Researcher: How does an antibody hold a surface where water-loving carboxylates lie beside a hydrophobic patch? That is the problem at this site on a bacterial acyl carrier protein.

The target sequence is: MTDADIRKAFLGELTQIAPDIDADSVGPDDHLQDDLEIDSMDFLNLVTALHQRLGVDIPESDYPKIATLALAVEYLKARIG

The starting antibody Fv is: VH: EVQLVESGGGLVQPGGSLRLSCAASGFMFSIFEMNWVRQAPGKGLEWVGQIDDGAYDVTTHYAESVKGRFTISRDDSKNSLYLQMNSLKTEDTAVYYCARARTRRHGKKQYWGQGTTVTVSS VL: DIVMTQTPLSLSVTPGQPASISCKSSQSLVDDYGYNLLNWVLQKPGQSPQRLIYEASNRDSGVPDRFSGSGSGTDFTLKISRVEAEDVGVYYCMQTYDLVTFGQGTKLEIK

Predicted complex (target, then binder):
């Protein structure tokens, strides 16, 4: 998958879990909890959704590595392919 | 409802040691940098140090006034931040706050605890 | 080591009148995306600090619109269009570009 494909998949799952978020307004360094204001349950739901859609199991110790869109794309890219 | 609660303050003699704790709740503690900030009586705010999240490496940063004497640590499994203070001096007398304050770009939310008081006196 | 310099260090203001606080940094606070990583923090008497403004000009939730921040690069200003009694306290500029540094603080008092 390209970076753009991964970004689209991530934003797709994020906006399903948090429908108030406009995917087009998410900056690469926007913090999921601090800037986009998703709560911890939504974060865990996102982790589960990414596992189901992309086949990537994200252990709790790696959660800091997906805290922004830019970090998440880099993390997922390294583990999908 | 984000909460940060500091504890462990008290009276200590110069040259002594003290360990402060900060209990975090209401957010996913492990994904945030955390800071210690202090305020001496009648003085302004002074940054003490920062511990990064564990994205790649957990690193610590310190103000020159405390470098080598203070150590910041975290236990993400307990949602807890710590400040180990050694070789204390009277100028370390202050209210110590833990704070969630991002130093990365686009940090929109900042939270402070109520503070815990450290008095270094003979 | 970014140095933050505030002026004035003290203000005494008649209620209803404006107030203005300047903050200068020793280097640019503009990040790779063009954002100014400068914050304004108020500490009211007997309370923990609370942030008023982030990214130079954005008000935190619940902050009255009489507070406004402006500036870019190294020069920043906090303005209060009409000072009220509850605005008393010490105002700090705070950079978060490289770690954290505070200005000296500006004490606001009511005449």
């Amino acid at each position: 998958m390209t970076d753009a494909d991964i970004r689209k998949a991530f934003l797709g799952e994020l906006t399903q879990i948090a429908p108030d978020i406009d995917a087009d307004s998410v900056g690469p360094d926007d913090h999921l909890q601090d800037d986009l204001e998703i709560d911890s349950m939504d974060f865990l739901n996102l982790v589960t959704a990414l596992h189901q859609r992309l086949g990537v199991d994200i252990p709790e110790s790696d959660y800091p590595k997906i805290a922004t869109l830019a970090l998440a794309v880099e993390y997922l890219k390294a583990r999908i392919g | 409802e984000v909460q940060l609660v500091e504890s462990g303050g008290g009276l200590v003699q110069p040259g002594g040691s003290l360990r402060l704790s900060c209990a975090a709740s209401g957010f996913m503690f492990s994904i945030f940098e955390m800071n210690w900030v202090r305020q001496a009586p009648g003085k302004g705010l002074e940054w003490v140090g920062q511990i990064d999240d564990g994205a790649y490496d957990v690193t610590t940063h310190y103000a020159e006034s405390v470098k080598g004497r203070f150590t910041i640590s975290r236990d993400d499994s307990k949602n807890s931040l710590y400040l180990q203070m050694n070789s204390l001096k009277t100028e370390d007398t202050a209210v110590y706050y833990c704070a969630r304050a991002r130093t990365r770009r686009h940090g929109k939310k900042q939270y402070w605890g109520q503070g815990t008081t450290v008095t270094v006196s003979s | 080591d970014i140095v933050m310099t505030q002026t004035p260090l003290s203000l005494s203001v008649t209620p209803g009148q404006p107030a203005s606080i300047s903050c200068k940094s020793s280097q640019s606070l503009v990040d790779d995306y063009g954002y100014n990583l400068l914050n304004w923090v108020l500490q009211k008497p007997g309370q923990s600090p609370q942030r008023l403004i982030y990214e130079a000009s954005n008000r935190d939730s619940g902050v009255p619109d009489r507070f406004s921040g402006s500036g870019s690069g190294t020069d920043f200003t906090l303005k209060i269009s009409r000072v009220e009694a509850e605005d008393v306290g010490v105002y700090y500029c705070m950079q978060t570009y490289d770690l954290v540094t505070f200005g000296q603080g500006t004490k606001l008092e009511i005449k």

Modeller: All the structures and shifts in binding discussed here are computed, with no measurement to confirm them. HC and LC mark the antibody's heavy and light chains, each numbered sequentially. Every variant is made from, and compared with, the working design, meaning the best so far.

Researcher: What does HC Arg100→Thr/Lys109→Glu do in CDR-H3?

Modeller: Predicted binding is much weaker. HC Arg100 starts with a salt bridge to target Asp34, and HC Lys109 with one to target Glu37. The variant cannot be placed reliably. Removing two positive charges and adding a negative one probably suits this acidic stretch poorly, though neither change can be blamed alone.

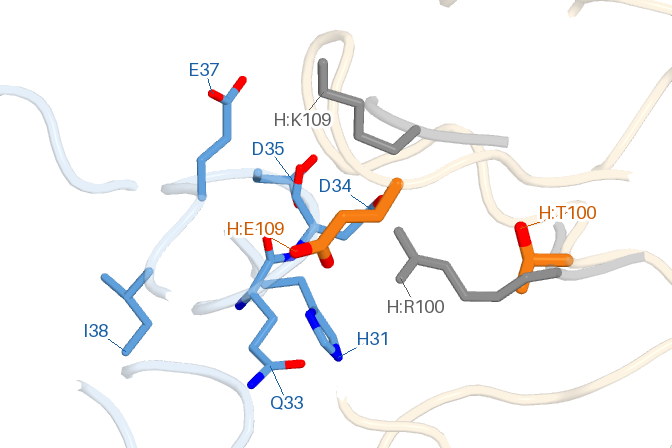
HC Arg100→Thr/Lys109→Glu is overlaid on the earlier pose near target Asp34 and Glu37, with old side chains gray, new ones orange and target residues blue. The close-ups each come from a single predicted structure, whose polar contacts are dashed; the text follows the consensus of the predictions, so the two can differ.

Researcher: And HC Gly107→Lys, in the same loop?

Modeller: It ranks far lower. The glycine only grazes target Asp34 and Asp35, and no dependable pose emerges with lysine. A positive charge looks attractive beside those acids, but there may be no room for so long a side chain.

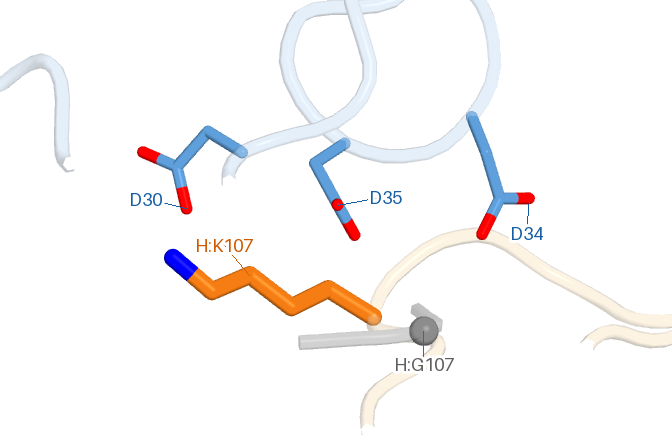
HC Gly107→Lys is overlaid on the earlier pose beside target Asp30, Asp34 and Asp35.

Researcher: What about HC Arg104→Gly?

Modeller: That variant is far inferior by the score, and its pose is uncertain. This CDR-H3 arginine has no consistent contact with the target, so the contacts don't explain the result. A floppier loop or the loss of long-range attraction might contribute.

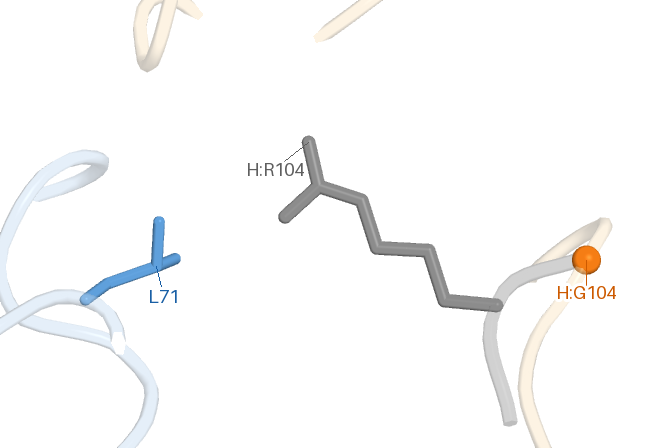
HC Arg104→Gly is shown with target Leu71.

Researcher: How does HC Ser30→Ile fare in CDR-H1?

Modeller: Predicted binding is much stronger, and this becomes the working design. Serine just brushes target Pro64, whereas isoleucine rests against target Glu60, Tyr63 and Pro64. Its branched hydrocarbon probably covers ring surfaces on this helical patch that a small polar side chain leaves exposed.

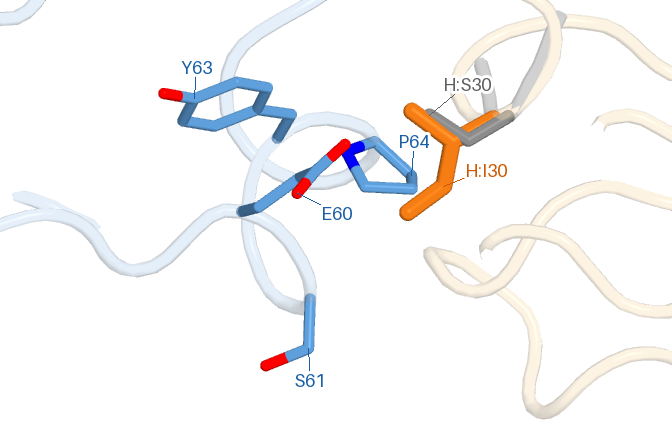
HC Ser30→Ile is shown with target Glu60, Tyr63 and Pro64.

Researcher: What happens with HC Gly107→Ser?

Modeller: It ranks far higher and joins HC Ile30 in the working design. Where glycine makes only glancing contact, serine hydrogen-bonds to target Asp34. Together with the lysine result, this suggests a tight space that suits a small hydrogen-bond donor.

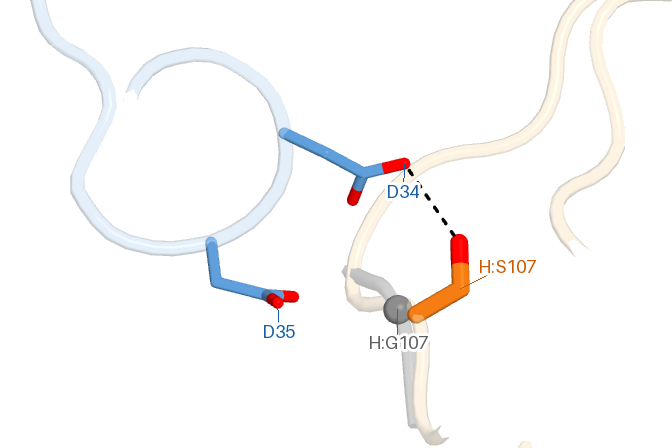
HC Gly107→Ser is shown beside target Asp34 and Asp35.

Researcher: And HC Arg105→Glu, nearby in CDR-H3?

Modeller: Binding is predicted to be much weaker. Arginine forms a salt bridge with target Asp29, which glutamate hardly reaches, and LC Tyr33 loses its hydrogen bond to that aspartate. New contacts from HC His106 and HC Lys109 do not compensate. Repulsion between the carboxylates is a likely cause.

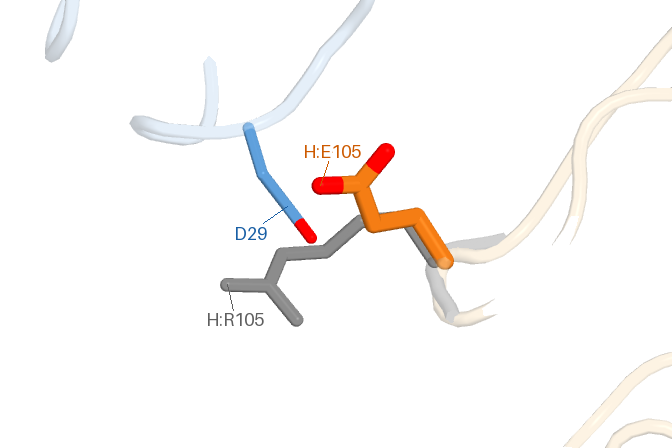
HC Arg105→Glu is shown beside target Asp29.

Researcher: What does HC Met28→Lys do in CDR-H1?

Modeller: It ranks far lower. Methionine nestles against target Ser40, Phe43, Leu44 and Tyr63, with a backbone hydrogen bond to target Gln33. The lysine variant has no trustworthy pose. Lysine is similarly long and flexible, but burying its charge in this largely nonpolar patch would probably be costly.

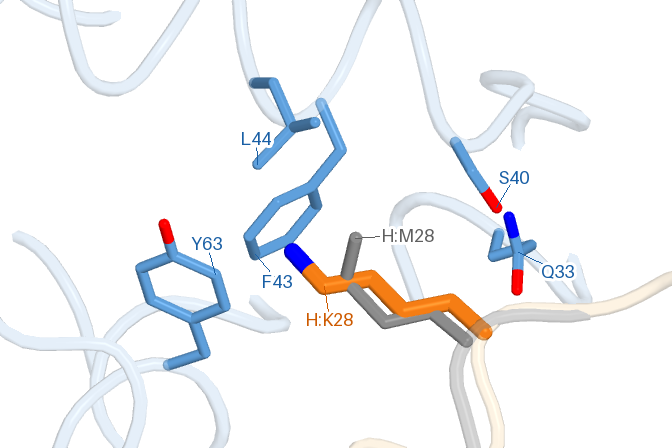
HC Met28→Lys is overlaid on the earlier pose among target Ser40, Phe43, Leu44 and Tyr63.

Researcher: How about HC Ile31→Asp/Phe32→Ser?

Modeller: By the score, the pair is far inferior. In CDR-H1, HC Ile31 lies against target His31, Phe43, Tyr63 and Pro64, while HC Phe32 covers target His31, Gln33 and Asp34. The variant's placement is unresolved. Two small polar side chains presumably give up much of that packing, but their separate effects are unknown.

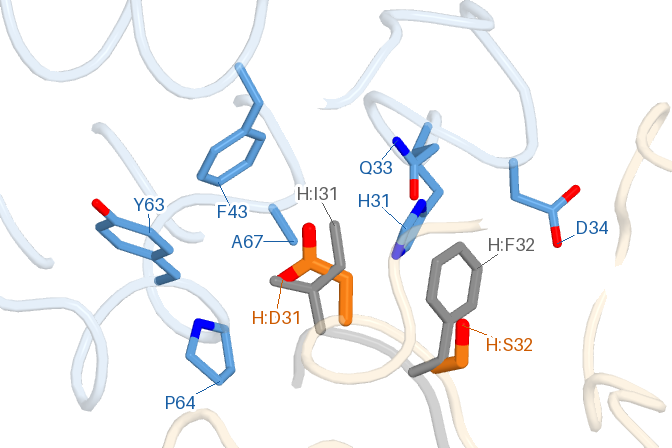
HC Ile31→Asp/Phe32→Ser is overlaid on the earlier pose near target His31, Gln33, Phe43 and Tyr63.

Researcher: What comes of HC Arg105→Phe/His106→Arg?

Modeller: Predicted binding is stronger, and both changes enter the working design. HC Phe105 stays against target Asp29, though the salt bridge is gone. HC His106 touches target Asp29 and hydrogen-bonds to target Asp30; its arginine replacement forms a salt bridge with Asp30 and leans on target Asp35. HC Lys109 also regains its bridge to target Glu37.

The positive charge may be better placed one position along, but neither change is isolated. Evidently HC position 105 can do without a charge in this setting, even though glutamate fares badly there.

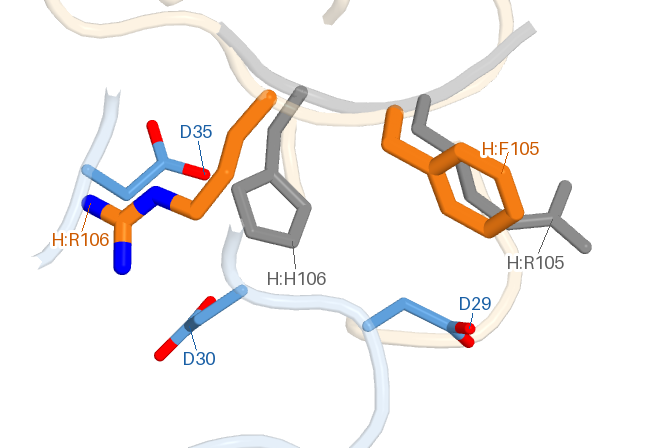
HC Arg105→Phe/His106→Arg is shown with target Asp29, Asp30 and Asp35.

Researcher: And HC Met28→Tyr?

Modeller: This variant ranks far lower. Tyrosine keeps the backbone hydrogen bond and meets the same target residues as methionine. Elsewhere, HC Arg106 loses touch with target Asp35, and HC Lys109 settles against target Asp34. These contacts don't readily explain so large a drop, though a rigid ring may fit less comfortably.

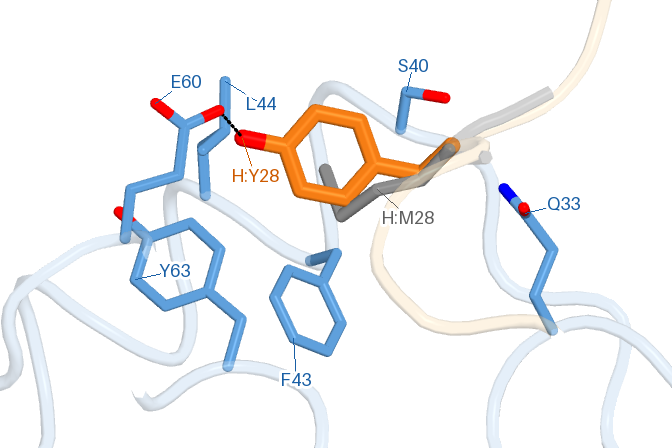
HC Met28→Tyr is shown among target Ser40, Phe43, Leu44 and Tyr63.

Researcher: What does HC Asp53→His do in CDR-H2?

Modeller: Predicted binding is about the same, so aspartate stays. Either residue rests on target Pro64. With histidine, HC Ile31 and HC Ala55 lose contact with that proline, and HC Ala55 also leaves target Leu71, which suggests some tolerance in this area.

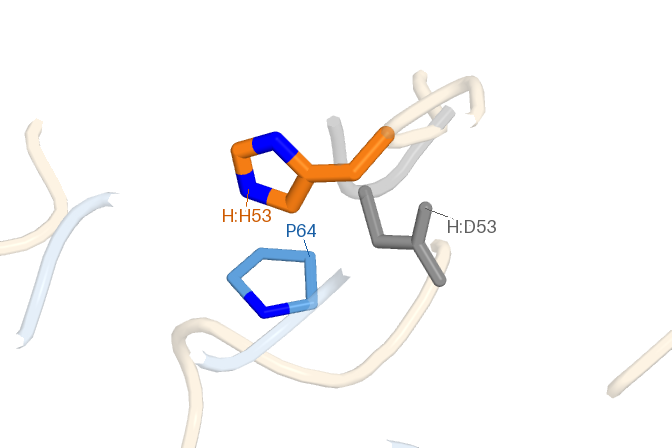
HC Asp53→His is shown beside target Pro64.

Researcher: How does HC Arg102→Tyr/Arg106→Glu fare in CDR-H3?

Modeller: It is far inferior by the score. HC Arg102 hydrogen-bonds to the backbone of target Asp29, lies against target His31 and forms a salt bridge with target Asp35. HC Arg106 pairs with target Asp30. No reliable pose remains after the changes, plausibly because together they remove both bridges and bring an acid into a cluster of acids.

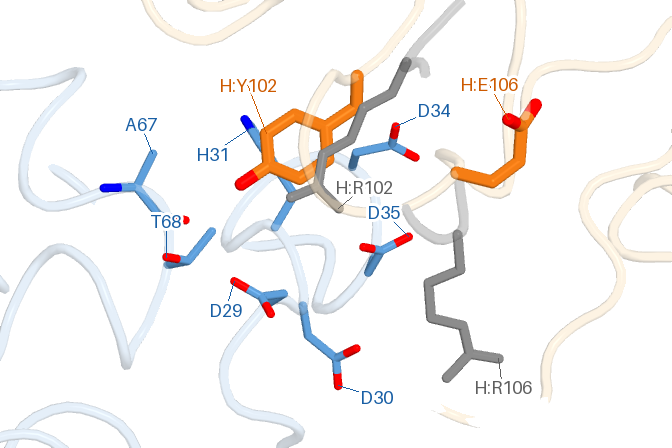
HC Arg102→Tyr/Arg106→Glu is overlaid on the earlier pose near target Asp29, Asp30, His31 and Asp35.

Researcher: What about HC Phe27→His in CDR-H1?

Modeller: It ranks lower. Both rings merely skim target Gln33 and Ser40, so direct contacts offer no explanation. Elsewhere, HC Lys108 and HC Lys109 lose backbone hydrogen bonds to target Asp34, while HC Arg100 gains a salt bridge to it, among other shifts. The phenylalanine may help support the loops from within.

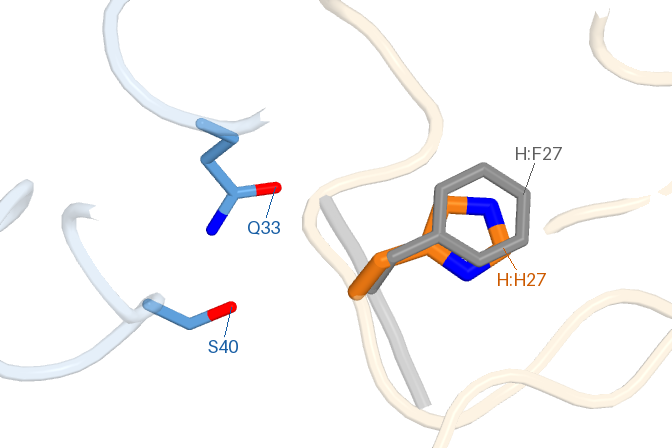
HC Phe27→His is shown with target Gln33 and Ser40.

Researcher: And HC Met28→Ile?

Modeller: The two rank about level, and methionine is retained. Isoleucine keeps the backbone bond to target Gln33 and the contacts with target Ser40 and Phe43, but no longer reaches target Leu44 or Tyr63. HC Ile30 picks up target Ser61. Set beside lysine and tyrosine, this suggests that the position needs a medium-sized nonpolar side chain, with some freedom in shape.

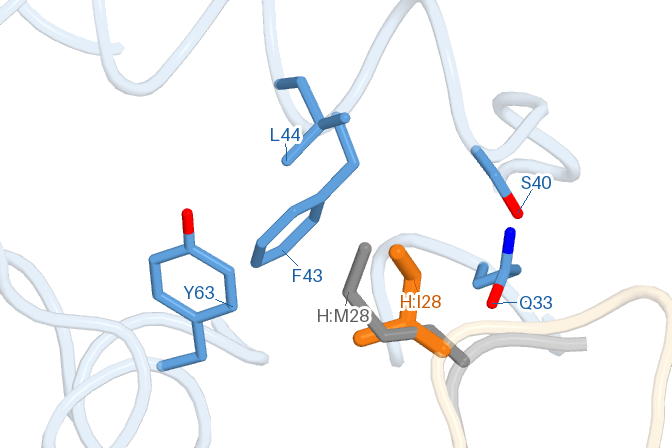
HC Met28→Ile is shown among target Ser40, Phe43, Leu44 and Tyr63.

Researcher: What happens with HC Arg102→Asp?

Modeller: Much weaker binding is predicted. Aspartate holds none of arginine's contacts with target Asp29, His31 and Asp35. CDR-H1 suffers too: HC Ile30 loses target Pro64, and HC Ile31 loses target Phe43 and its backbone bond to target His31. Gains elsewhere in CDR-H3 do not make up for this. The arginine probably anchors the interface, although repulsion of the new carboxylate may add to the cost.

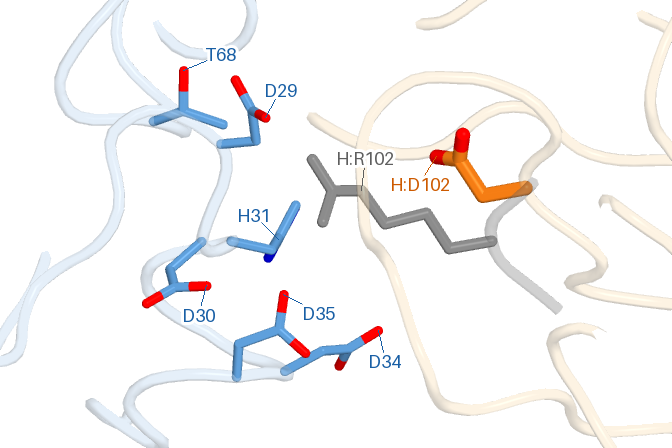
HC Arg102→Asp is shown with target Asp29, His31 and Asp35.

Researcher: How about HC Lys109→Gly?

Modeller: Predicted binding is essentially unchanged, and lysine stays. Glycine gives up the salt bridge to target Glu37 but preserves the backbone hydrogen bond to target Asp34, which also gains a bridge from HC Arg100. The lysine side chain therefore seems dispensable here, and its loss alone may not explain the earlier HC Arg100→Thr/Lys109→Glu result.

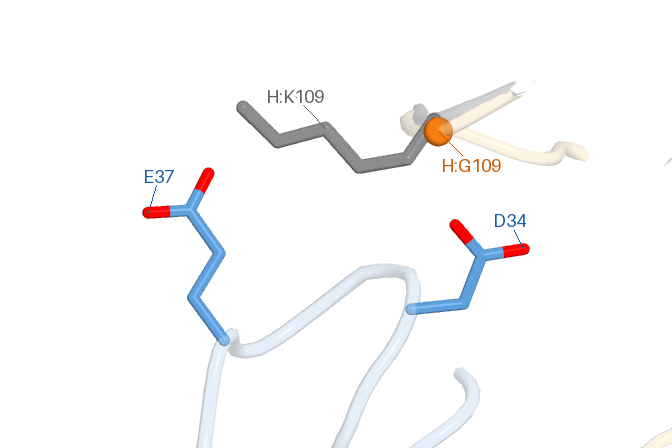
HC Lys109→Gly is shown beside target Asp34 and Glu37.

Researcher: What does LC Tyr33→His do in CDR-L1?

Modeller: It is comparable by the score, so the working design keeps tyrosine. Histidine still touches target Pro28 and hydrogen-bonds to target Asp29, although it no longer packs against that aspartate. Either ring seems able to supply the polar contact.

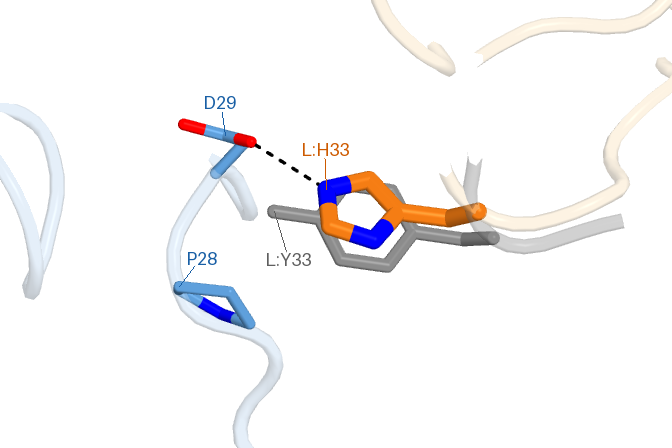
LC Tyr33→His is shown with target Pro28 and Asp29.

Researcher: And HC Ile31→Trp/Lys108→His?

Modeller: That pair ranks far lower. HC Ile31 fits among target His31, Phe43, Tyr63 and Pro64, while HC Lys108 lies along target Asp35 and makes backbone hydrogen bonds to it and to target Asp34. The variant has no convincing pose. Tryptophan may be too bulky, and histidine would lose most of the positive charge, but the effects cannot be separated.

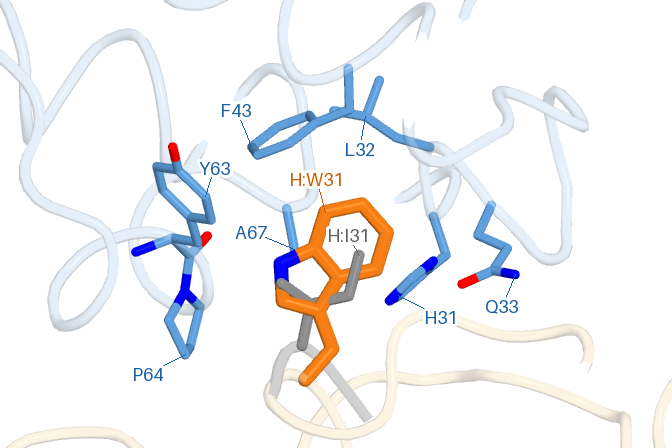
HC Ile31→Trp is shown among target His31, Phe43, Tyr63 and Pro64.

Researcher: Which design is best overall?

Modeller: The one carrying HC Ser30→Ile/Arg105→Phe/His106→Arg/Gly107→Ser. It ranks far higher than the start, and its interface is predicted with confidence.

Its sequence is: VH: EVQLVESGGGLVQPGGSLRLSCAASGFMFIIFEMNWVRQAPGKGLEWVGQIDDGAYDVTTHYAESVKGRFTISRDDSKNSLYLQMNSLKTEDTAVYYCARARTRFRSKKQYWGQGTTVTVSS VL: DIVMTQTPLSLSVTPGQPASISCKSSQSLVDDYGYNLLNWVLQKPGQSPQRLIYEASNRDSGVPDRFSGSGSGTDFTLKISRVEAEDVGVYYCMQTYDLVTFGQGTKLEIK

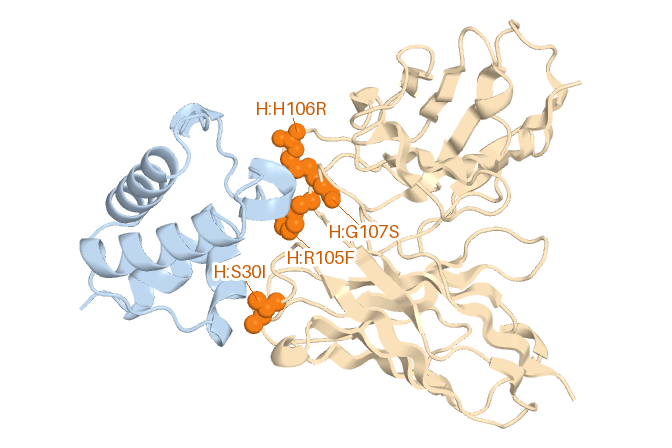
The whole complex is shown with the target pale blue, the antibody pale orange and side chains that differ from the start as orange spheres.

Researcher: So what does this target want from a binder?

Modeller: The predictions favor nonpolar packing from CDR-H1 against the helical patch around target Phe43, Tyr63 and Pro64. That means methionine or isoleucine at HC position 28, isoleucine at HC position 30, and keeping HC Phe27. HC Ile31 and HC Phe32 also look worth preserving, though that evidence comes from paired changes.

Against the target's aspartates, they favor well-placed positive charges and hydrogen-bond donors in CDR-H3: HC Arg102, HC Arg106 alongside HC Phe105, a small HC Ser107, and backbone bonds from HC positions 108 and 109. HC Arg104 is best kept despite its lack of steady contact. There is some latitude at HC positions 53 and 109 and LC position 33.

They disfavor acids facing that aspartate cluster, lysine or tyrosine at HC position 28, and lysine at HC position 107. Even on this acidic surface, a positive charge appears to help only where the side chain fits.